A nanobody against a response regulator receiver domain

The starting design was a 117-residue nanobody modelled against the response regulator receiver domain-containing protein of Citreimonas salinaria. All structures and binding effects described here were computed rather than measured, and they may be mistaken.

Target sequence: MRNVGTTSVLILDDEVIVALDLAQTVEDAGFSVSGPFHAAAPALQAIEQAPPRAAILDVNLGGQKTSRDVAALLSDMDVPFIFLTGYDVSGSDVLEAFPAVERVSKPVDMVGLIGWVQKTVVR

Starting nanobody: QVQLQESGGGLVQPGGSLRLSCAASGFTSSIIFMRWYRQAPGEEREFVAFIFLSSGRTNYADSVKGRFTISRDNGKNTLYLQMNSLKPEDTAVYFCVANVLDVEPSWGQGTQVTVSS

This is the structural model for those sequences.
């Protein structure tokens, strides 16, 4: 059952501690979390069952895997999302495929990120 | 690898109908969802429709909703796009796209649809 309201924010980040911190921050702001997920496959399954209202996607998921498939699906569904980027240039092909999508570099400014979520989901 | 071959394009008058087909071969059991995209001359490619192969759940771009229907056959190797009430702005090359997890999507070579009187 959803914990808070009817809206969910999907979180995908392979760094478990980062993903949990993001989830806590989003929940503290009053939104439900889908996930957090650490790999593309479970995120895709969750989206198939119930599309989120917004998503926060790390570009790189480890092992040369990326969030490309999740981003493609959300884009096709008109679900807004934001990319988290590391300090390396890995995943530039994914960012080039989605040039209009907003990007936030790590370490994440949590105040700014929650501002984006509030503007995007509540709007 | 997945190989995709589109067919069924052609010239049609406004208000007409066409049915596009996309035959998938190769590693087709690994496909998680399939899509139709289109590209008009000088334009960026544009999403048209997708279908999840596991559940059959679909979604459509607003510009085609109610006019186009994505579906697949019983054997799950052929994807269809039924296009009704065609308009000149639907003129484009239509691409079939297959997504396999963690692999770059496979694209067909496209089939031309021209809506003109």
């Amino acid at each position: 059952m959803r914990n808070v309201g009817t809206t969910s924010v999907l979180i995908l980040d392979d760094e478990v501690i980062v993903a949990l911190d993001l989830a806590q921050t989003v929940e503290d702001a009053g939104f439900s979390v889908s996930g957090p997920f650490h790999a593309a496959a479970p995120a895709l399954q969750a989206i198939e069952q119930a599309p989120p209202r917004a998503a926060i996607l790390d570009v790189n998921l480890g092992g040369q895997k990326t969030s490309r498939d999740v981003a493609a699906l959300l884009s096709d569904m008109d679900v807004p999302f934001i990319f988290l980027t590391g300090y390396d240039v890995s995943g530039s092909d994914v960012l080039e495929a989605f040039p209009a999508v907003e990007r936030v570099s790590k370490p994440v400014d949590m105040v700014g990120l929650i501002g984006w979520v509030q503007k995007t989901v509540v709007r | 690898q997945v190989q995709l071959q589109e067919s069924g394009g052609g010239l049609v008058q406004p208000g007409g109908s066409l049915r596009l087909s996309c035959a998938a071969s190769g590693f087709t059991s690994s496909i998680i969802f399939m899509r139709w995209y289109r590209q008009a001359p000088g334009e960026e490619r544009e999403f048209v429709a997708f279908i999840f192969l596991s559940s059959g759940r679909t979604n459509y771009a607003d510009s085609v909703k109610g006019r186009f229907t994505i579906s697949r056959d019983n054997g799950k190797n052929t994807l269809y796009l039924q296009m009704n009430s065609l308009k000149p702005e639907d003129t484009a090359v239509y691409f079939c796209v297959a997504n396999v997890l963690d692999v770059e999507p496979s694209w067909g070579q496209g089939t031309q649809v021209t809506v003109s009187s």

Residues are numbered sequentially along each chain, without an antibody numbering scheme. The nanobody lay across two helices of the target, one carrying Ala41 and Glu48, the other Asp69, Leu73, Asp76 and Met77. Its Phe33, Phe50 and Phe52 gathered around target Leu73, while its Arg35, Tyr37, Phe47 and Asn59 met target Asp76. Ser54, Ser55 and Arg57 of CDR2 hydrogen-bonded to target Glu48. From CDR3, Leu101 touched target Ala41, and Asp102 reached Asp69 and the loop residue Lys65. Each trial made one substitution in the parent sequence, the best nanobody up to that point.

The first trial, Phe50Leu in CDR2, gave a predicted interface likely better than that of the starting design. Phenylalanine had touched target Leu73, Asp76 and Met77, whereas leucine touched only Leu73. Nearby, binder Asn59 exchanged its hydrogen bond to the Asp76 backbone for contact with Met77. A smaller hydrophobic group may have let its neighbors settle more comfortably. Leu50 was carried forward.

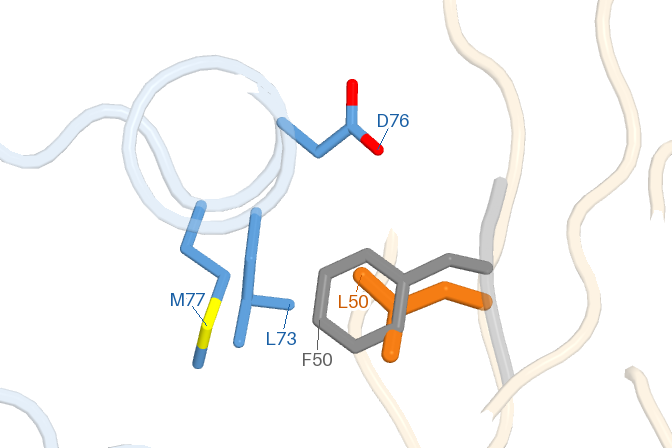
Phe50Leu beside target Leu73, Asp76 and Met77, with the old side chain gray, the new one orange and target residues blue. In every panel, a dashed line is a polar contact in that particular model; the discussion ignores those that don't recur across predictions.

The binder with Phe33Asn, in CDR1, was predicted to underperform the parent sequence by a wide margin. The ring had rested on target Leu73, and with asparagine the nanobody could not be placed reliably. An amide needs hydrogen-bond partners that a leucine side chain cannot supply, which probably made it a poor cover for this patch.

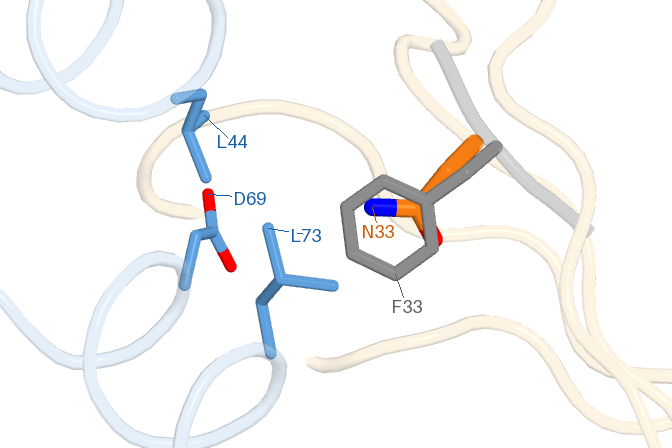
Phe33Asn with target Leu44, Asp69 and Leu73.

Against the parent sequence, Arg35Ile in CDR1 was computed to be much weaker. Arginine had formed a salt bridge with target Asp76, and the variant had no dependable binding geometry. Isoleucine is short and uncharged, so it would presumably leave that carboxylate in the interface without a countercharge.

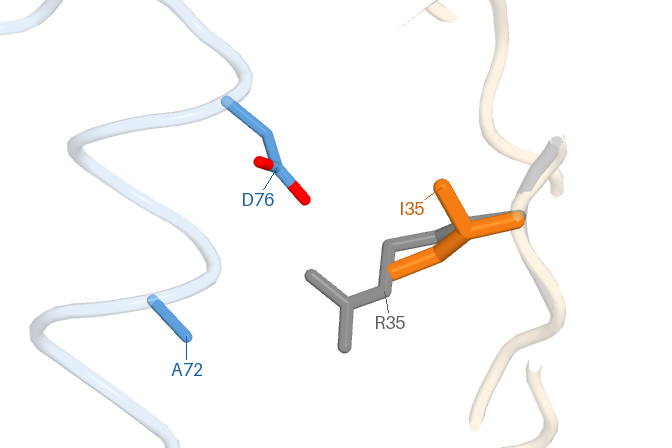
Arg35Ile, laid onto the earlier design's pose, with target Ala72 and Asp76.

Asp102Gly in CDR3 appeared to impair predicted binding severely. In this comparison, aspartate lay against target Lys65 and formed a salt bridge with it, although it also sat near the like charge of Asp69. Glycine kept the backbone hydrogen bond to Asp69 but lost Lys65. That contact seemed to be worth more than any relief from repulsion, and glycine may also have loosened the loop.

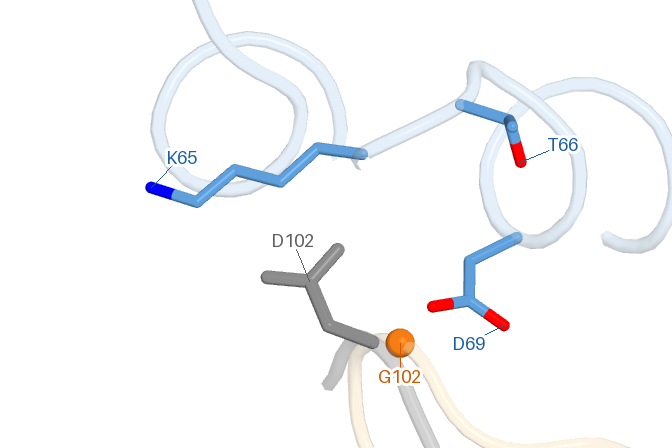
Asp102Gly with target Lys65, Thr66 and Asp69.

With Arg57Ser in CDR2, the modelled interface was about as good as that of the parent sequence. Arginine had leaned on target Glu48 and hydrogen-bonded to its backbone, while serine made no lasting contact. The arginine's interactions therefore seemed dispensable, but with nothing gained, Arg57 stayed.

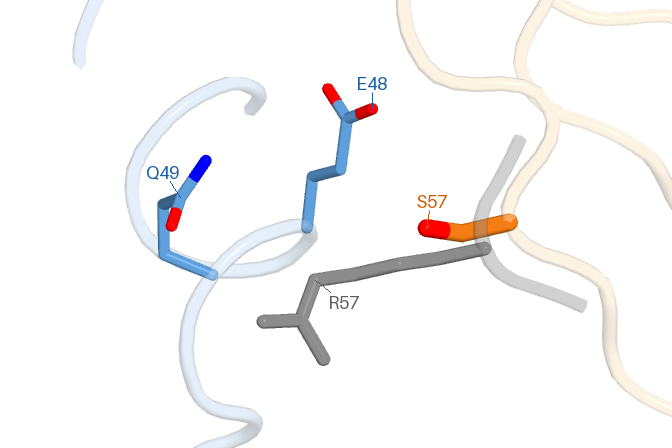
Arg57Ser with target Glu48 and Gln49.

The binder with Asn59Phe, in CDR2, was expected to outbind the parent sequence. Asparagine had been touching target Met77. Phenylalanine kept that contact and extended to Pro51, and binder Phe52 now reached Met77 too. Methionine and proline offer nonpolar surfaces that plausibly suited a ring better than an amide. Phe59 joined Leu50 in the parent sequence.

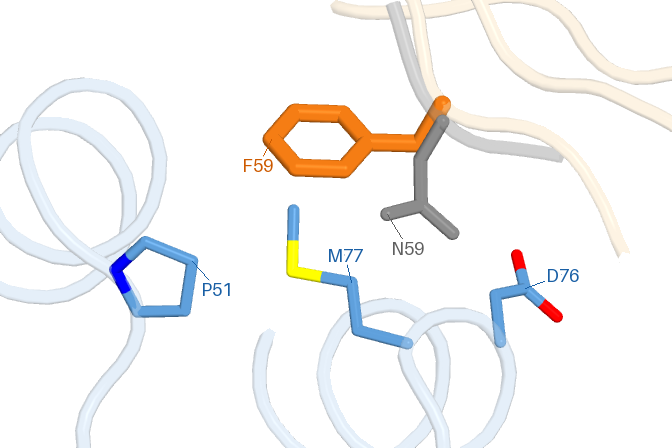
Asn59Phe with target Pro51, Asp76 and Met77.

Phe59Met, set against this new parent sequence, came out far weaker in the prediction. Methionine still touched target Met77 but not Pro51. Binder Leu50 also lost Leu73, and Phe52 lost Met77. Hydrophobicity alone was apparently insufficient, and the broad, rigid ring may have organized the surrounding packing as a flexible chain could not.

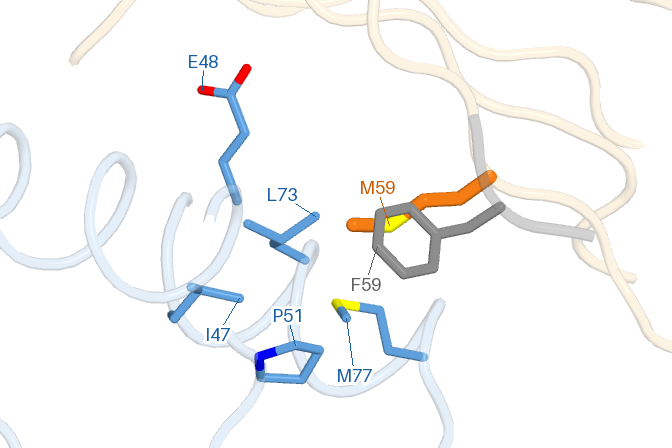
Phe59Met with target Ile47, Glu48, Pro51, Leu73 and Met77.

Ser54Ile in CDR2 appeared to weaken modelled binding greatly. The serine had hydrogen-bonded to target Glu48, whereas isoleucine found no consistent partner. Binder Arg57 lost its bond to the Gln49 backbone and Phe59 lost Pro51, although Asn99 gained a hydrogen bond to Asp69. A branched hydrocarbon cannot donate a hydrogen bond to a carboxylate, and its bulk may have displaced the loop.

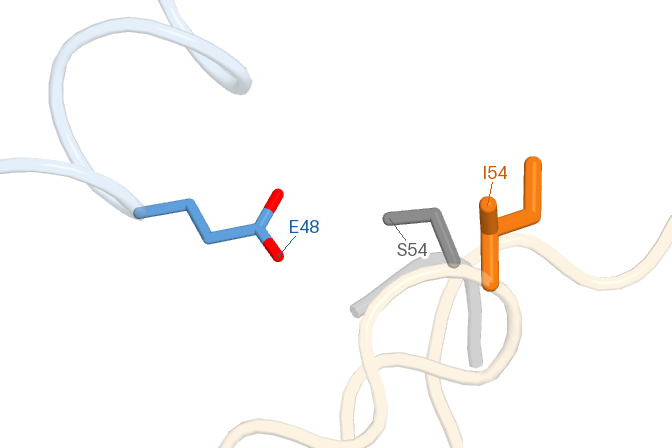
Ser54Ile with target Glu48.

The predicted interface for Leu50Lys was likely much worse than that of the parent sequence. Leucine had contacted target Leu73 and Asp76 in this comparison, and lysine left the nanobody without a convincing placement. Despite the nearby acid, this site had accommodated two hydrophobic residues, which suggested that burying a charge beside Leu73 was too costly.

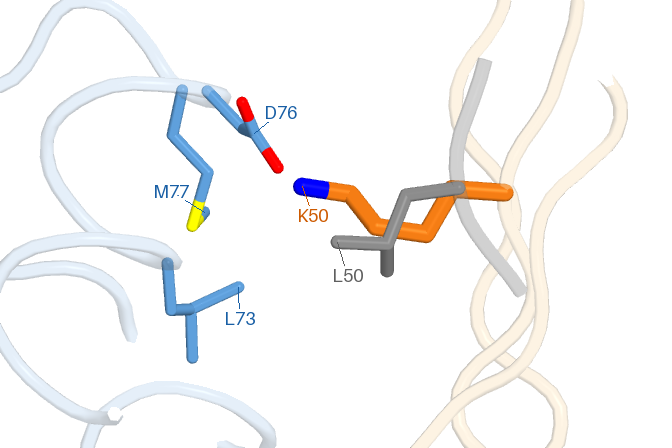
Leu50Lys with target Leu73, Asp76 and Met77.

The binder with Phe52Lys, in CDR2, was also predicted to fall far short of the parent sequence. The ring had spanned both target helices, touching Glu48, Leu73 and Met77, and no trustworthy complex emerged with lysine. Any attraction to Glu48 apparently could not repay the loss of the ring and the presence of a charge near two nonpolar side chains.

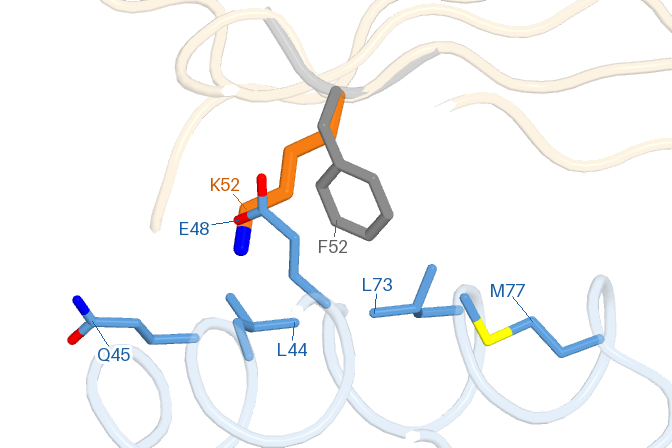
Phe52Lys, laid onto the earlier design's pose, with target Leu44, Gln45, Glu48, Leu73 and Met77.

Compared with the parent sequence, Asp102Glu was computed to be weaker. Glutamate preserved both the contact with target Lys65 and the backbone hydrogen bond to Asp69, and its charge no longer lay close to Asp69. These contacts did not explain the decline, though the longer, more flexible side chain may have fitted less precisely.

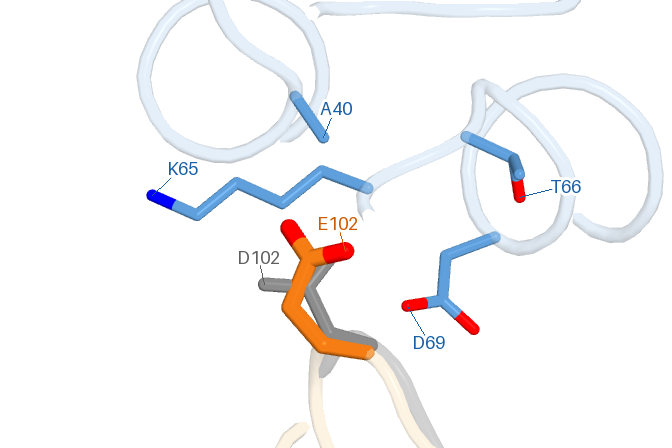
Asp102Glu with target Ala40, Lys65, Thr66 and Asp69.

Asp102Ala appeared to reduce predicted binding sharply. Like glycine, alanine retained the backbone bond to target Asp69 and gave up Lys65. Since alanine lacks glycine's unusual backbone freedom, the missing acidic side chain was the simpler explanation for both results. Glutamate, which still reached Lys65, had cost less.

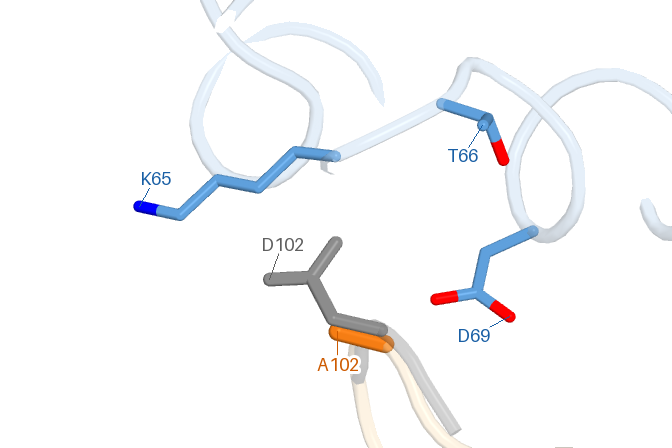
Asp102Ala with target Lys65, Thr66 and Asp69.

With Phe52Ser, the modelled interface was likely worse than that of the parent sequence. Serine replaced the ring's packing on target Glu48, Leu73 and Met77 with a hydrogen bond to Glu48. Binder Phe33 gained contact with Leu44 and Glu48, and Leu101 with Asp69. Meanwhile Ser54 lost its bond to Glu48, Leu50 lost Leu73, and Tyr37 no longer packed against Asp76. This rearrangement may have partly compensated for the missing ring, making serine less damaging than lysine.

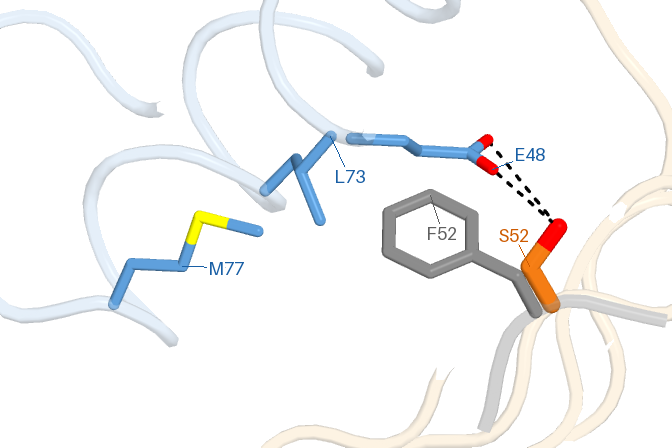
Phe52Ser with target Glu48, Leu73 and Met77.

The binder with Arg57His was predicted to underperform the parent sequence badly. Arginine had hydrogen-bonded to the backbone of target Glu48 and Gln49, whereas histidine only rested against Glu48. Binder Ser54 also lost its bond to Glu48, and Phe59 lost Pro51. Because serine had been tolerated here, the cause was probably the ring disturbing its neighbors more than the absence of arginine.

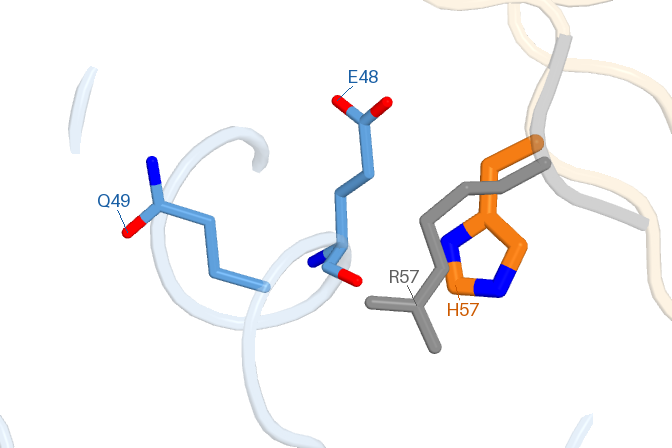
Arg57His with target Glu48 and Gln49.

Arg35Lys and the parent sequence were roughly equivalent in computed binding. Lysine maintained the salt bridge to target Asp76 and also packed against it. Taken with the isoleucine result, this suggested that the position needed a positive charge with enough reach, which either basic residue could provide. Arg35 was retained.

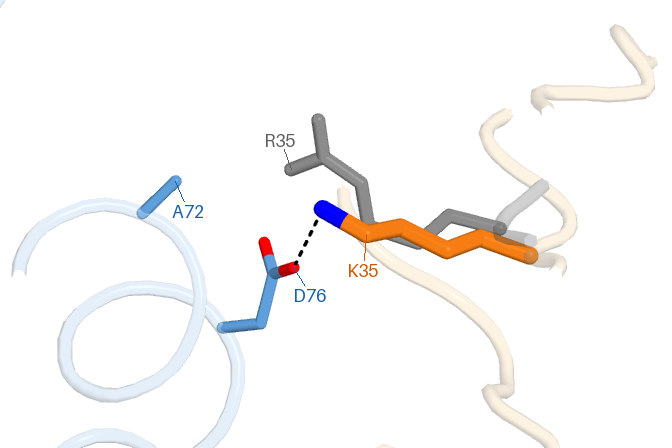
Arg35Lys with target Ala72 and Asp76.

Phe33Pro appeared to improve predicted binding. Proline touched target Leu73 as phenylalanine had. Binder Ile31 gained contact with Ala41 and Leu44, and Asn99 hydrogen-bonded to Asp69, while Leu50 lost Leu73, Phe52 lost Met77 and Phe59 lost Pro51. Unlike asparagine, proline kept the position nonpolar, and its compact ring may have let CDR1 approach the target more closely. Pro33 was kept.

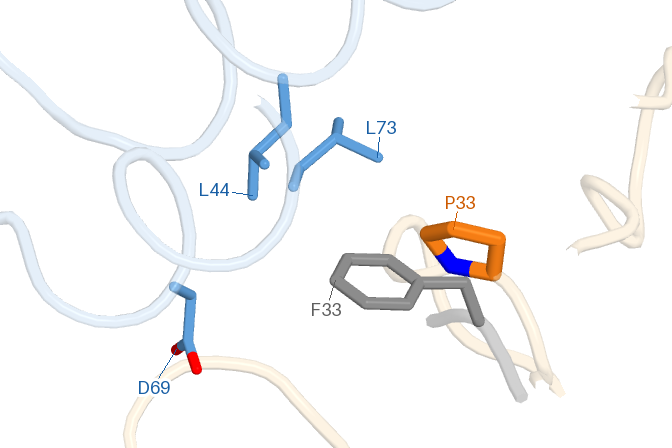
Phe33Pro with target Leu44, Asp69 and Leu73.

The best design overall was Phe33Pro + Phe50Leu + Asn59Phe. It was predicted to bind far better than the starting nanobody, and its interface was modelled with confidence.

Final nanobody: QVQLQESGGGLVQPGGSLRLSCAASGFTSSIIPMRWYRQAPGEEREFVALIFLSSGRTFYADSVKGRFTISRDNGKNTLYLQMNSLKPEDTAVYFCVANVLDVEPSWGQGTQVTVSS

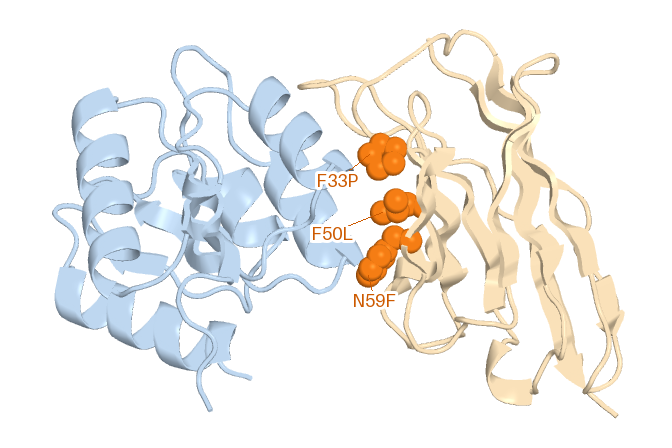
The whole final complex, with the target pale blue, the binder pale orange and the side chains that differ from the start as orange spheres.

The predictions favored a nonpolar center over target Leu73 and Met77, made from a compact proline at binder position 33 and phenylalanines at 52 and 59. Leucine was preferred at 50, although it made no direct contact in the final model. Around this center, they favored arginine or lysine at 35 facing target Asp76, a small hydrogen-bond donor such as serine at 54 facing Glu48, and aspartate at 102 beside Lys65. Position 57 accepted arginine or serine. Binder Tyr37 and Phe47 at Asp76, Ser55 at Glu48, and Ile31 and Leu101 at Ala41 also took part in the final interface but were never varied.

The predictions disfavored polar or charged side chains in the center, even where a target acid lay nearby, and a flexible methionine in place of the ring at 59. They also counted against isoleucine at 35 or 54, histidine at 57, and either shortening or lengthening the aspartate at 102.